The target is neurturin from Clupeocephala.

Target sequence: MRYMREKAKWRRSPDVSHSSRTSRRNRQKTKSRDCHLEKKELRVRDLDLGYDSDEIVLSKYCIGTCHSFYKNYDLALKALMDKGSISTKNVSSFPCCRPTRYETMSFMDAQNIWQTIKWLSAANCSCIS

Starting minibinder sequence: NSSPFKGMSRKLRQQLMDGLRMEMSDLREAIRDMKESGAPKAEIREVENSYRMHRRILRALQQ

Backbone model:
């Protein structure tokens, strides 16, 4: 019984954290298909973390494609691979939409104990190769 | 003669190097943010691996 496949749906979204270097560039102009932060209201029980609570939490996760954000790395890597100058073993050739910052999620469990999870809700998304 | 980037224009080579430097700076910031916000260690390691590969490619472009 593994929830790792379903955890891919829990990719996190940008946090409202105050550690951002410049708030003026924090706003991303994201088309619906491009890598971006998505929000979803879920019951705690639906997180598959073993908590049986009806509390609604706002889960944030990263979703979207990165093909529109081919970067200089991807171009240079392709050139190296085309010439056979670099092994393709252990090399990711595709940018992936990933959380680059997480935010704390807290909720009340069924025993009225506050639970805090640092790694579940995303606060920022980026295309990472 | 055996450079992996032989035949690449000087202008394109320089543009790639400049872009890689900026992309590496972004990756360092992402790694810092992930560590500060409590990201899983395995996810941090993947971004660190990406940073190292960027650095490797930059070094190859510099030759």
């Amino acid at each position: 019984m593994r929830y790792m496949r379903e955890k891919a749906k829990w990719r996190r979204s940008p946090d409202v954290s105050h550690s951002s270097r410049t708030s003026r560039r924090n706003r991303q102009k994201t088309k619906s298909r491009d890598c971006h932060l998505e929000k979803k209201e879920l019951r705690v029980r639906d997180l598959d973390l073993g908590y049986d609570s009806d509390e609604i939490v706002l889960s944030k996760y990263c979703i979207g494609t990165c093909h529109s954000f081919y970067k200089n790395y991807d171009l240079a890597l392709k050139a190296l691979m085309d010439k056979g100058s670099i092994s393709t073993k252990n090399v990711s050739s595709f940018p992936c939409c990933r959380p680059t910052r997480y935010e704390t999620m807290s909720f009340m469990d069924a025993q009225n104990i506050w639970q805090t999870i640092k790694w579940l809700s995303a606060a920022n998304c980026s295309c990472i190769s | 003669n055996s450079s992996p980037f032989k035949g690449m224009s000087r202008k394109l080579r320089q543009q790639l190097m400049d872009g890689l430097r900026m992309e590496m700076s972004d990756l360092r910031e992402a790694i810092r943010d992930m560590k500060e916000s409590g990201a899983p260690k395995a996810e941090i390691r993947e971004v660190e691996n990406s940073y190292r590969m960027h650095r490797r490619i930059l070094r190859a472009l510099q030759q």

All structures and binding outcomes here are predictions drawn from computed models of the complex, not measurements.

On the modelled evidence, combining P4Q, E36Q and M53Q is a large loss for binding. In the parent, loop residue P4 rests on target L80, M53 in helix 2 lies against target Y73 and V91, and E36 in helix 1 has no stable partner. The variant cannot be placed reliably. Polar glutamines may suit the two hydrophobic sites poorly, although no mutation can be singled out.

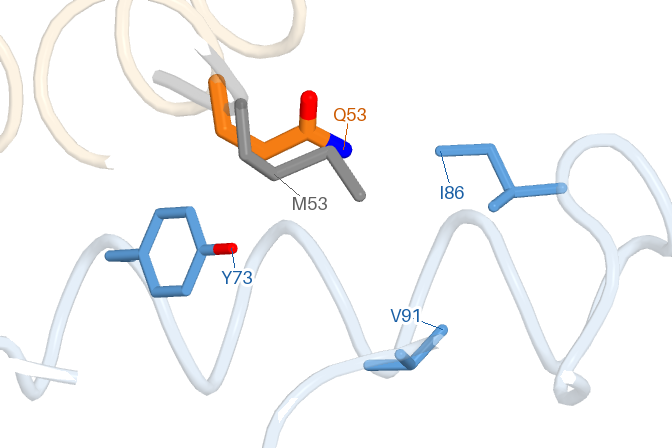
Binder mutation M53Q near target Y73, I86 and V91, with the old side chain in gray, the new one in orange and target residues in blue. Throughout, dashed lines are the polar contacts of just the one model drawn; only those that persist from model to model count as bonds in the text.

The M22E/M34L variant is predicted to bind more tightly than the parent. Both mutations lie in helix 1. Position 22, previously without a stable contact, now grazes target M1, while L34 keeps the methionine's contact with target T100 and adds Y102. Branched leucine may fit this surface better, but its effect is not separated from that of E22. The variant becomes the parent.

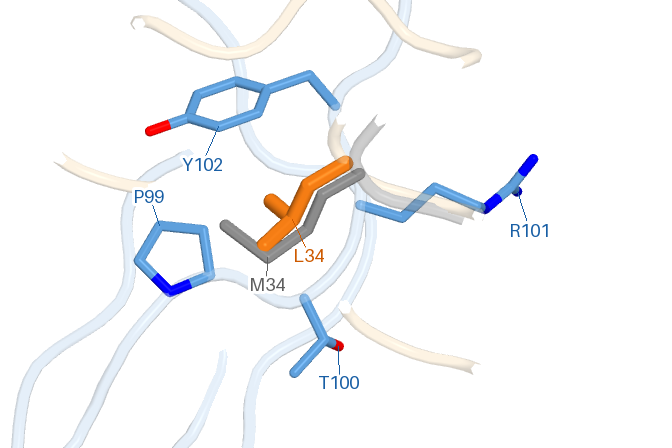
Binder mutation M34L beside target P99, T100, R101 and Y102.

L34R greatly weakens predicted binding. The arginine still meets target Y102 and hydrogen-bonds to the P99 backbone, but it gives up T100. Binder S37 and A39 also lose their hold on target Y102. New contacts nearby do not compensate, which suggests that a long, charged side chain disrupts a site suited to compact hydrophobic packing.

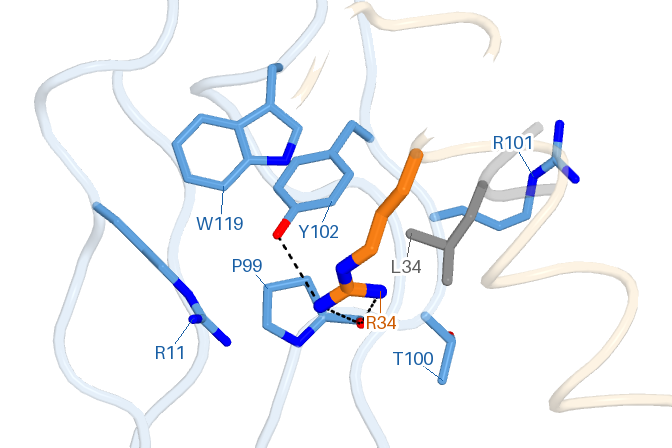
Binder mutation L34R with target P99, T100, Y102 and W119.

For the L27I/L34F variant, predicted binding deteriorates sharply. In helix 1 of the parent, L27 brushes target I128 and L34 sits against target T100 and Y102. The variant yields no dependable complex. The phenyl ring may be too bulky, or the β-branched isoleucine may sit less well in the helix.

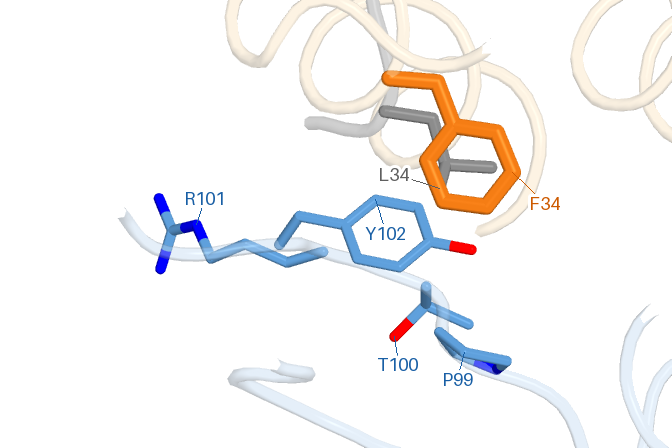
Binder mutation L34F near target T100, R101 and Y102.

Introducing E43R is expected to leave a weaker binder. The parent's glutamate, in helix 2, hydrogen-bonds to target Y102. Arginine instead lies against target R98 and P99, bonding to the backbone of the latter, and binder V47 loses contact with target I128. Repulsion from R98 and loss of the tyrosine bond are both plausible causes.

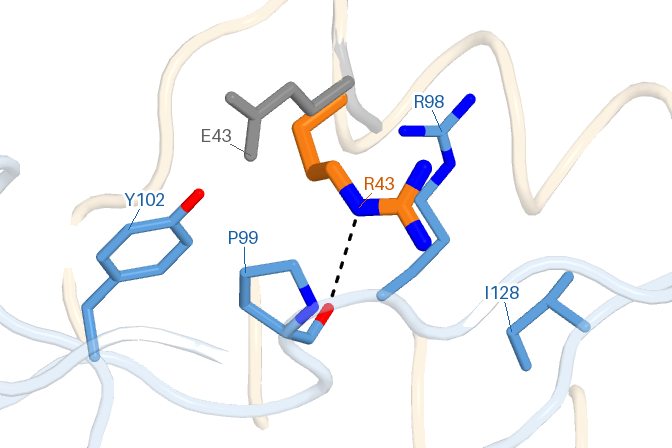
Binder mutation E43R with target R98, P99, Y102 and I128.

By the model's account, I57V is a gain for binding. Both side chains at this helix 2 position nestle among target Y73, A76, L77 and L80, so the contacts alone do not explain the difference. Valine, shorter by a methylene group, may occupy this hydrophobic patch with less crowding. The mutation is carried forward.

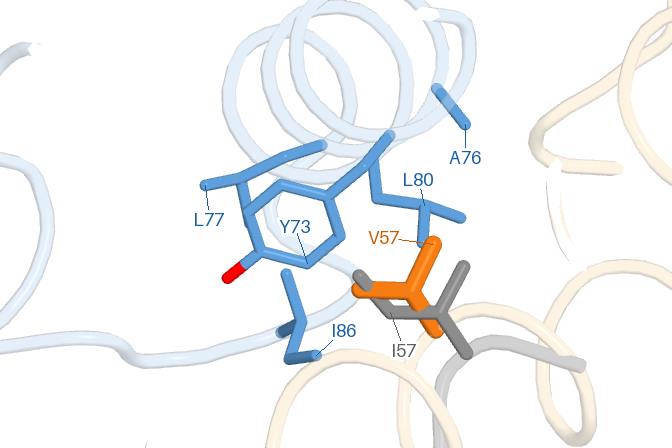
Binder mutation I57V among target Y73, A76, L77 and L80.

The M53Y variant is predicted to bind far less tightly than the parent. Methionine lies against target Y73 and V91, whereas with tyrosine no reliable binding arrangement emerges. The site may need a slender, flexible hydrophobic chain and lack room for a rigid ring.

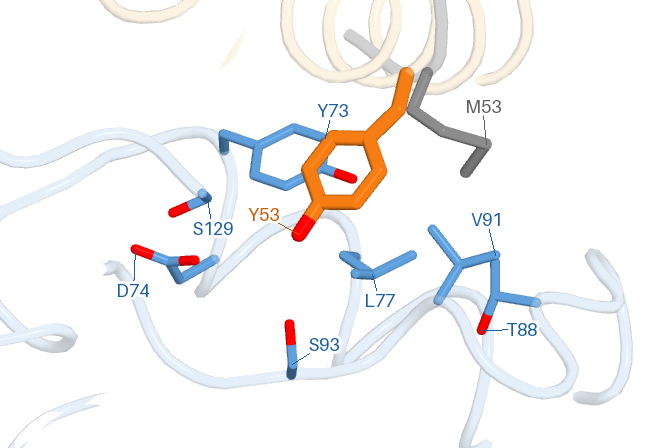
Binder mutation M53Y, superimposed on the parent's pose, near target Y73, L77 and V91.

Together, G19Q, E23S and E46K severely weaken modelled binding. In helix 1 of the parent, E23 lies along target K71 and N72, hydrogen-bonding to the N72 side chain and the backbone of N72 and Y73. Serine only skims target Y70, and Q19 loses the glycine's faint contact with target N72. In helix 2, K46 turns a salt bridge with target R98 into a meeting of positive charges. The binder shifts, plausibly because of both the lost hydrogen bonds and the repulsion.

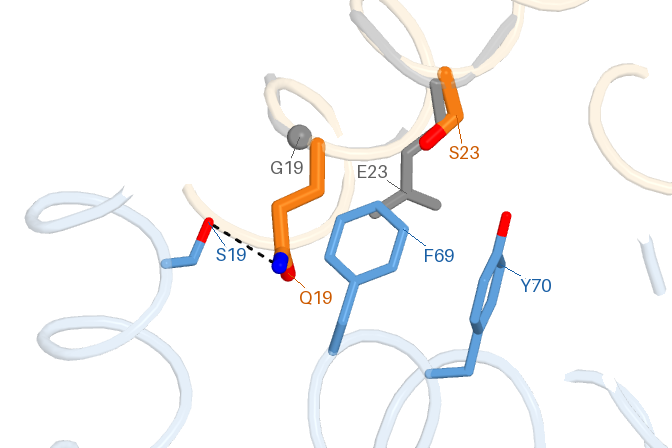
Binder mutations E23S and G19Q, with the parent superimposed on the new pose, near target S19, F69 and Y70.

For the E43S/E46A/R56V variant, predicted binding is essentially unchanged. Within helix 2, S43 preserves the hydrogen bond to target Y102, though not the packing, and A46 trades the salt bridge with target R98 for simple contact. Position 56 stays at the fringe of target I86, and binder L20 gains target N72. The salt bridge appears dispensable in this setting, and the parent is retained.

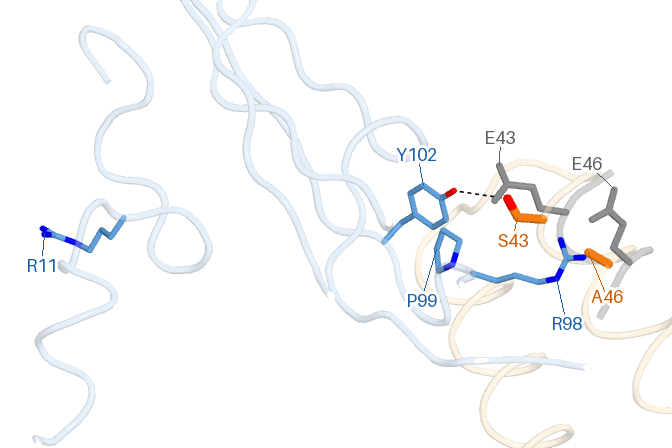
Binder mutations E43S and E46A with target R98, P99 and Y102.

Substituting S37I, A39K and H54I is expected to leave a much weaker binder. In the parent, S37 in helix 1 hydrogen-bonds to the backbone of target Y102, loop residue A39 leans on the same tyrosine, and H54 in helix 2 meets target Y73. An isoleucine side chain cannot form the serine's bond, and lysine may crowd the loop, but without a trustworthy complex the cause remains open.

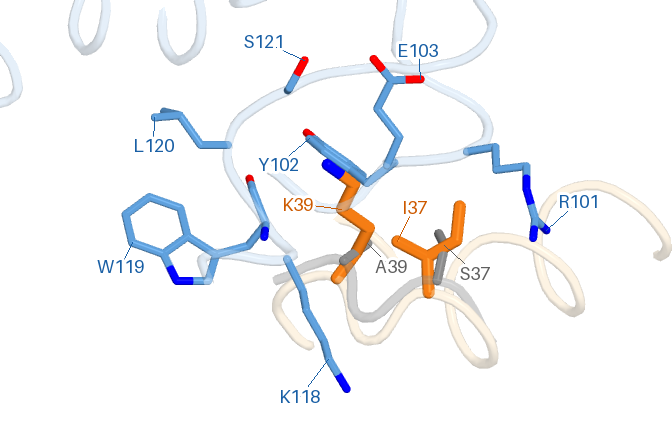
Binder mutations A39K and S37I, superimposed on the parent's pose, near target Y102, K118 and W119.

As computed, E43D is of little consequence for binding. The shorter aspartate keeps the negative charge, the hydrogen bond to target Y102 and the packing against it, which probably explains the tolerance. Binder L16 loses contact with target L75. The parent stays as it is.

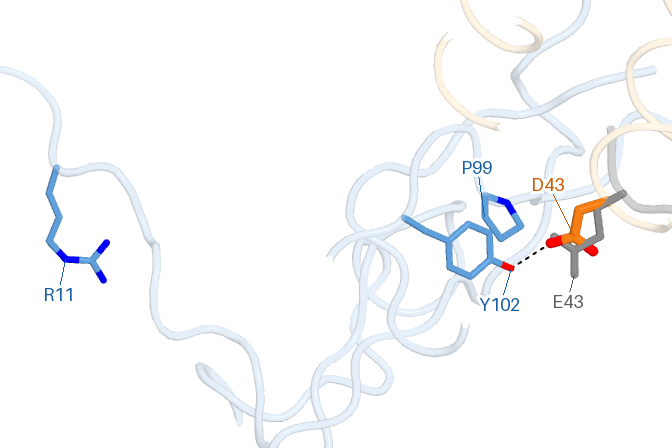
Binder mutation E43D with target R11, P99 and Y102.

The P4A/E43D/E46A variant is predicted to bind more tightly than the parent. Binder P4 contacts target L80, K83 and S85, whereas alanine only grazes S85, and binder L61 now reaches L80. D43 maintains the interactions with target Y102, and A46 rests against target R98 in place of the salt bridge. Since E43D alone is neutral, the gain presumably involves one or both alanines, although the contacts offer no clear explanation. All three mutations pass into the new parent.

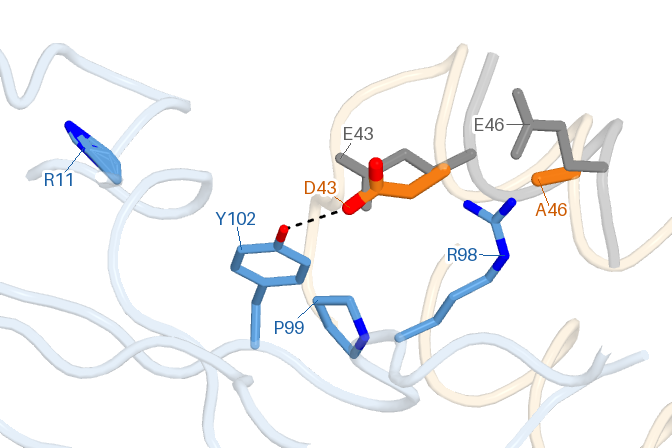
Binder mutations E43D and E46A with target R98, P99 and Y102.

Pairing L16M with S37R weakens predicted binding. In helix 1, M16 keeps target A76 but exchanges N72 for L75. R37 still touches target Y102, reaches K118 and hydrogen-bonds to T104, yet forfeits the serine's bond to the Y102 backbone. Binder P40 and D43 also lose interactions with that tyrosine, and binder L34 leaves target T100. The arginine may unsettle this cluster, though a cost from M16 cannot be excluded.

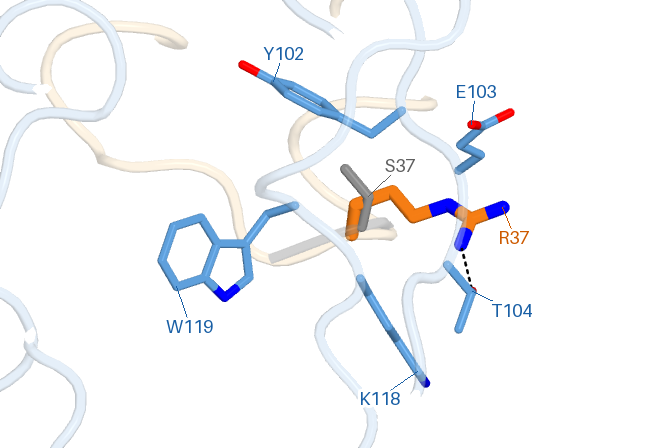
Binder mutation S37R, with the parent superimposed on the new pose, near target Y102, T104 and K118.

For the A30N/D43F variant, modelled binding falls steeply. N30 in helix 1 contacts target T100, as alanine does. F43, however, loses the aspartate's hydrogen bond and scarcely meets target Y102, while binder A46 parts from target R98. The missing bond is a plausible cause, since every tolerated residue at position 43 preserves it, but N30 may also contribute.

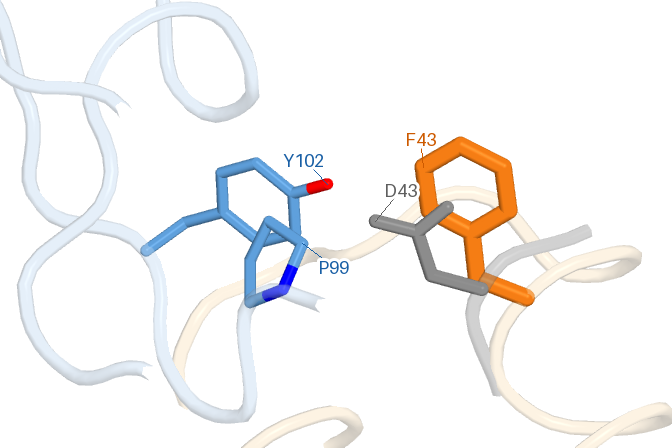
Binder mutation D43F beside target P99 and Y102.

Introducing A30I is expected to leave an about equally good binder. Isoleucine retains target T100 and extends to I128. Elsewhere, packing against target R101 passes from binder D33 to S37, and binder A46 loses target R98. These changes may offset one another, and the mutation is not kept.

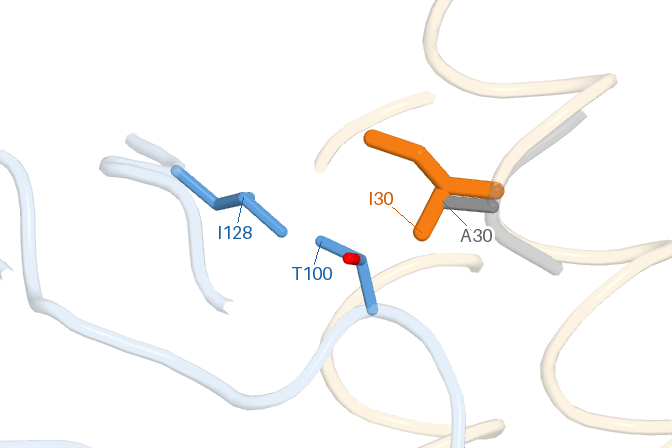
Binder mutation A30I beside target T100 and I128.

According to the prediction, combining D33Q, L34M and V57I is a major loss for binding. Glutamine removes the charge with which D33, in helix 1, forms a salt bridge to target R101. The other mutations restore the starting residues, facing target T100 and Y102 at position 34 and the patch from Y73 to L80 at position 57. No credible placement is obtained, and each of the three could contribute.

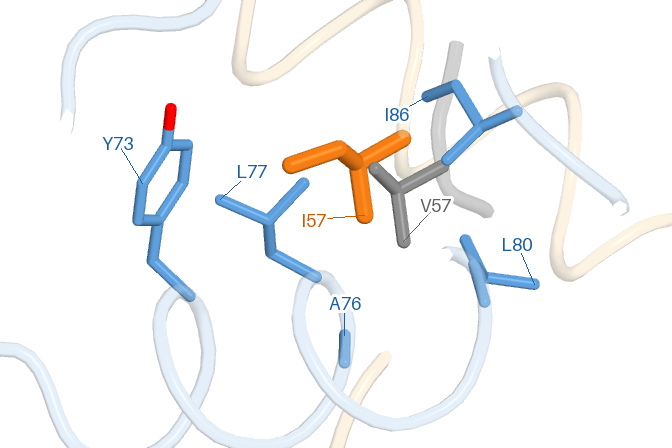
Binder mutation V57I among target Y73, A76, L77 and L80.

The S37N variant is predicted to bind less tightly than the parent. Asparagine remains against target Y102 but lacks the serine's bond to its backbone, which binder D33 now takes up. Binder P40 and D43 no longer pack against the tyrosine, and P40 also leaves target W119. Polarity alone therefore seems insufficient, and the small size of serine probably matters.

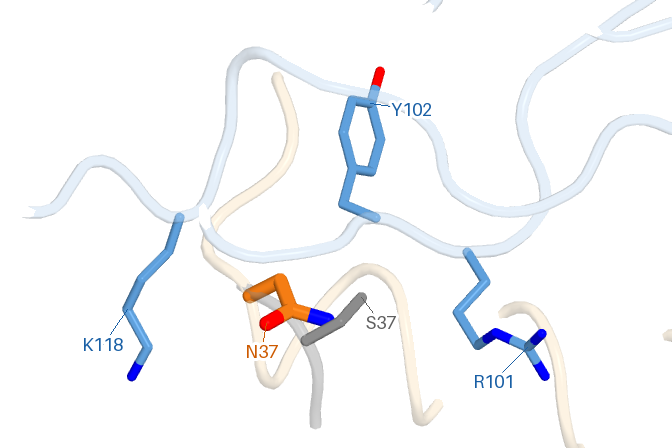
Binder mutation S37N with target R101, Y102 and K118.

E23D and A46D together greatly weaken predicted binding. Aspartate keeps the charge at position 23 but loses the hydrogen bonds to target N72 and Y73, making only glancing contact with K71 and Y73. D46 gains a salt bridge with target R98, while binder D43 stops packing against target Y102. The likeliest reading is that position 23 needs the reach of glutamate, although the two mutations are not separated.

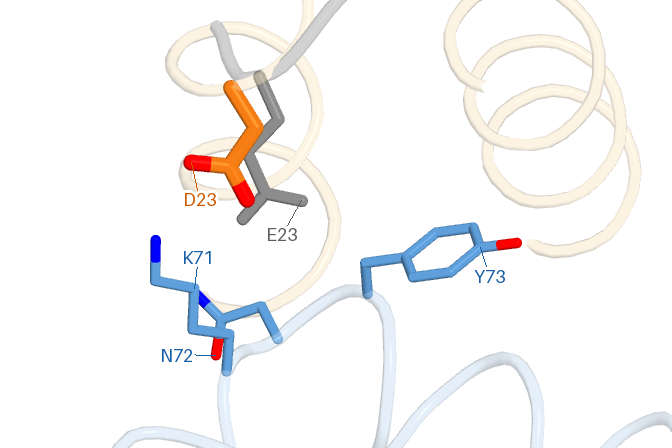
Binder mutation E23D with target K71, N72 and Y73.

The best design overall carries P4A, M22E, M34L, E43D, E46A and I57V. It is predicted to bind far better than the starting design, and its interface is modelled with confidence.

Final sequence: NSSAFKGMSRKLRQQLMDGLREEMSDLREAIRDLKESGAPKADIRAVENSYRMHRRVLRALQQ

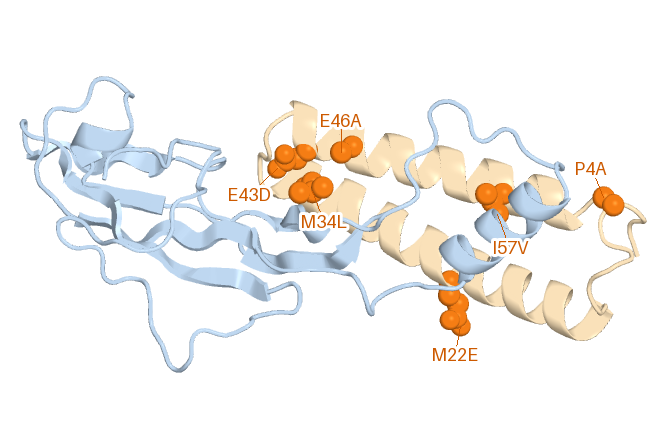
The final complex, with the target in pale blue, the binder in pale orange and side chains that differ from the start as orange spheres.

The predictions favor a binder that covers the target helix around Y73, A76, L77 and L80 with moderately sized hydrophobic side chains. Binder L16, L20, M53, V57, A60 and L61 provide this cover, assisted by H54. Valine is preferred to isoleucine at position 57, and methionine to tyrosine at 53. Alongside them, glutamate at position 23 hydrogen-bonds to target N72 and Y73, and both variants that include a shorter residue there fare much worse.

Around target T100 to Y102, the models favor leucine at binder position 34, serine at 37, the compact A39 and P40 in the loop, and a hydrogen-bonding partner for the tyrosine, such as aspartate or glutamate, at 43. Binder D33 pairs with target R101, whereas a salt bridge to target R98 appears unnecessary, and alanine suffices at position 46. The predictions argue against placing positive charge near target R98, introducing long or bulky residues at binder positions 34 and 37, and trading the hydrogen bonds to target N72, Y73 and Y102 for new contacts elsewhere.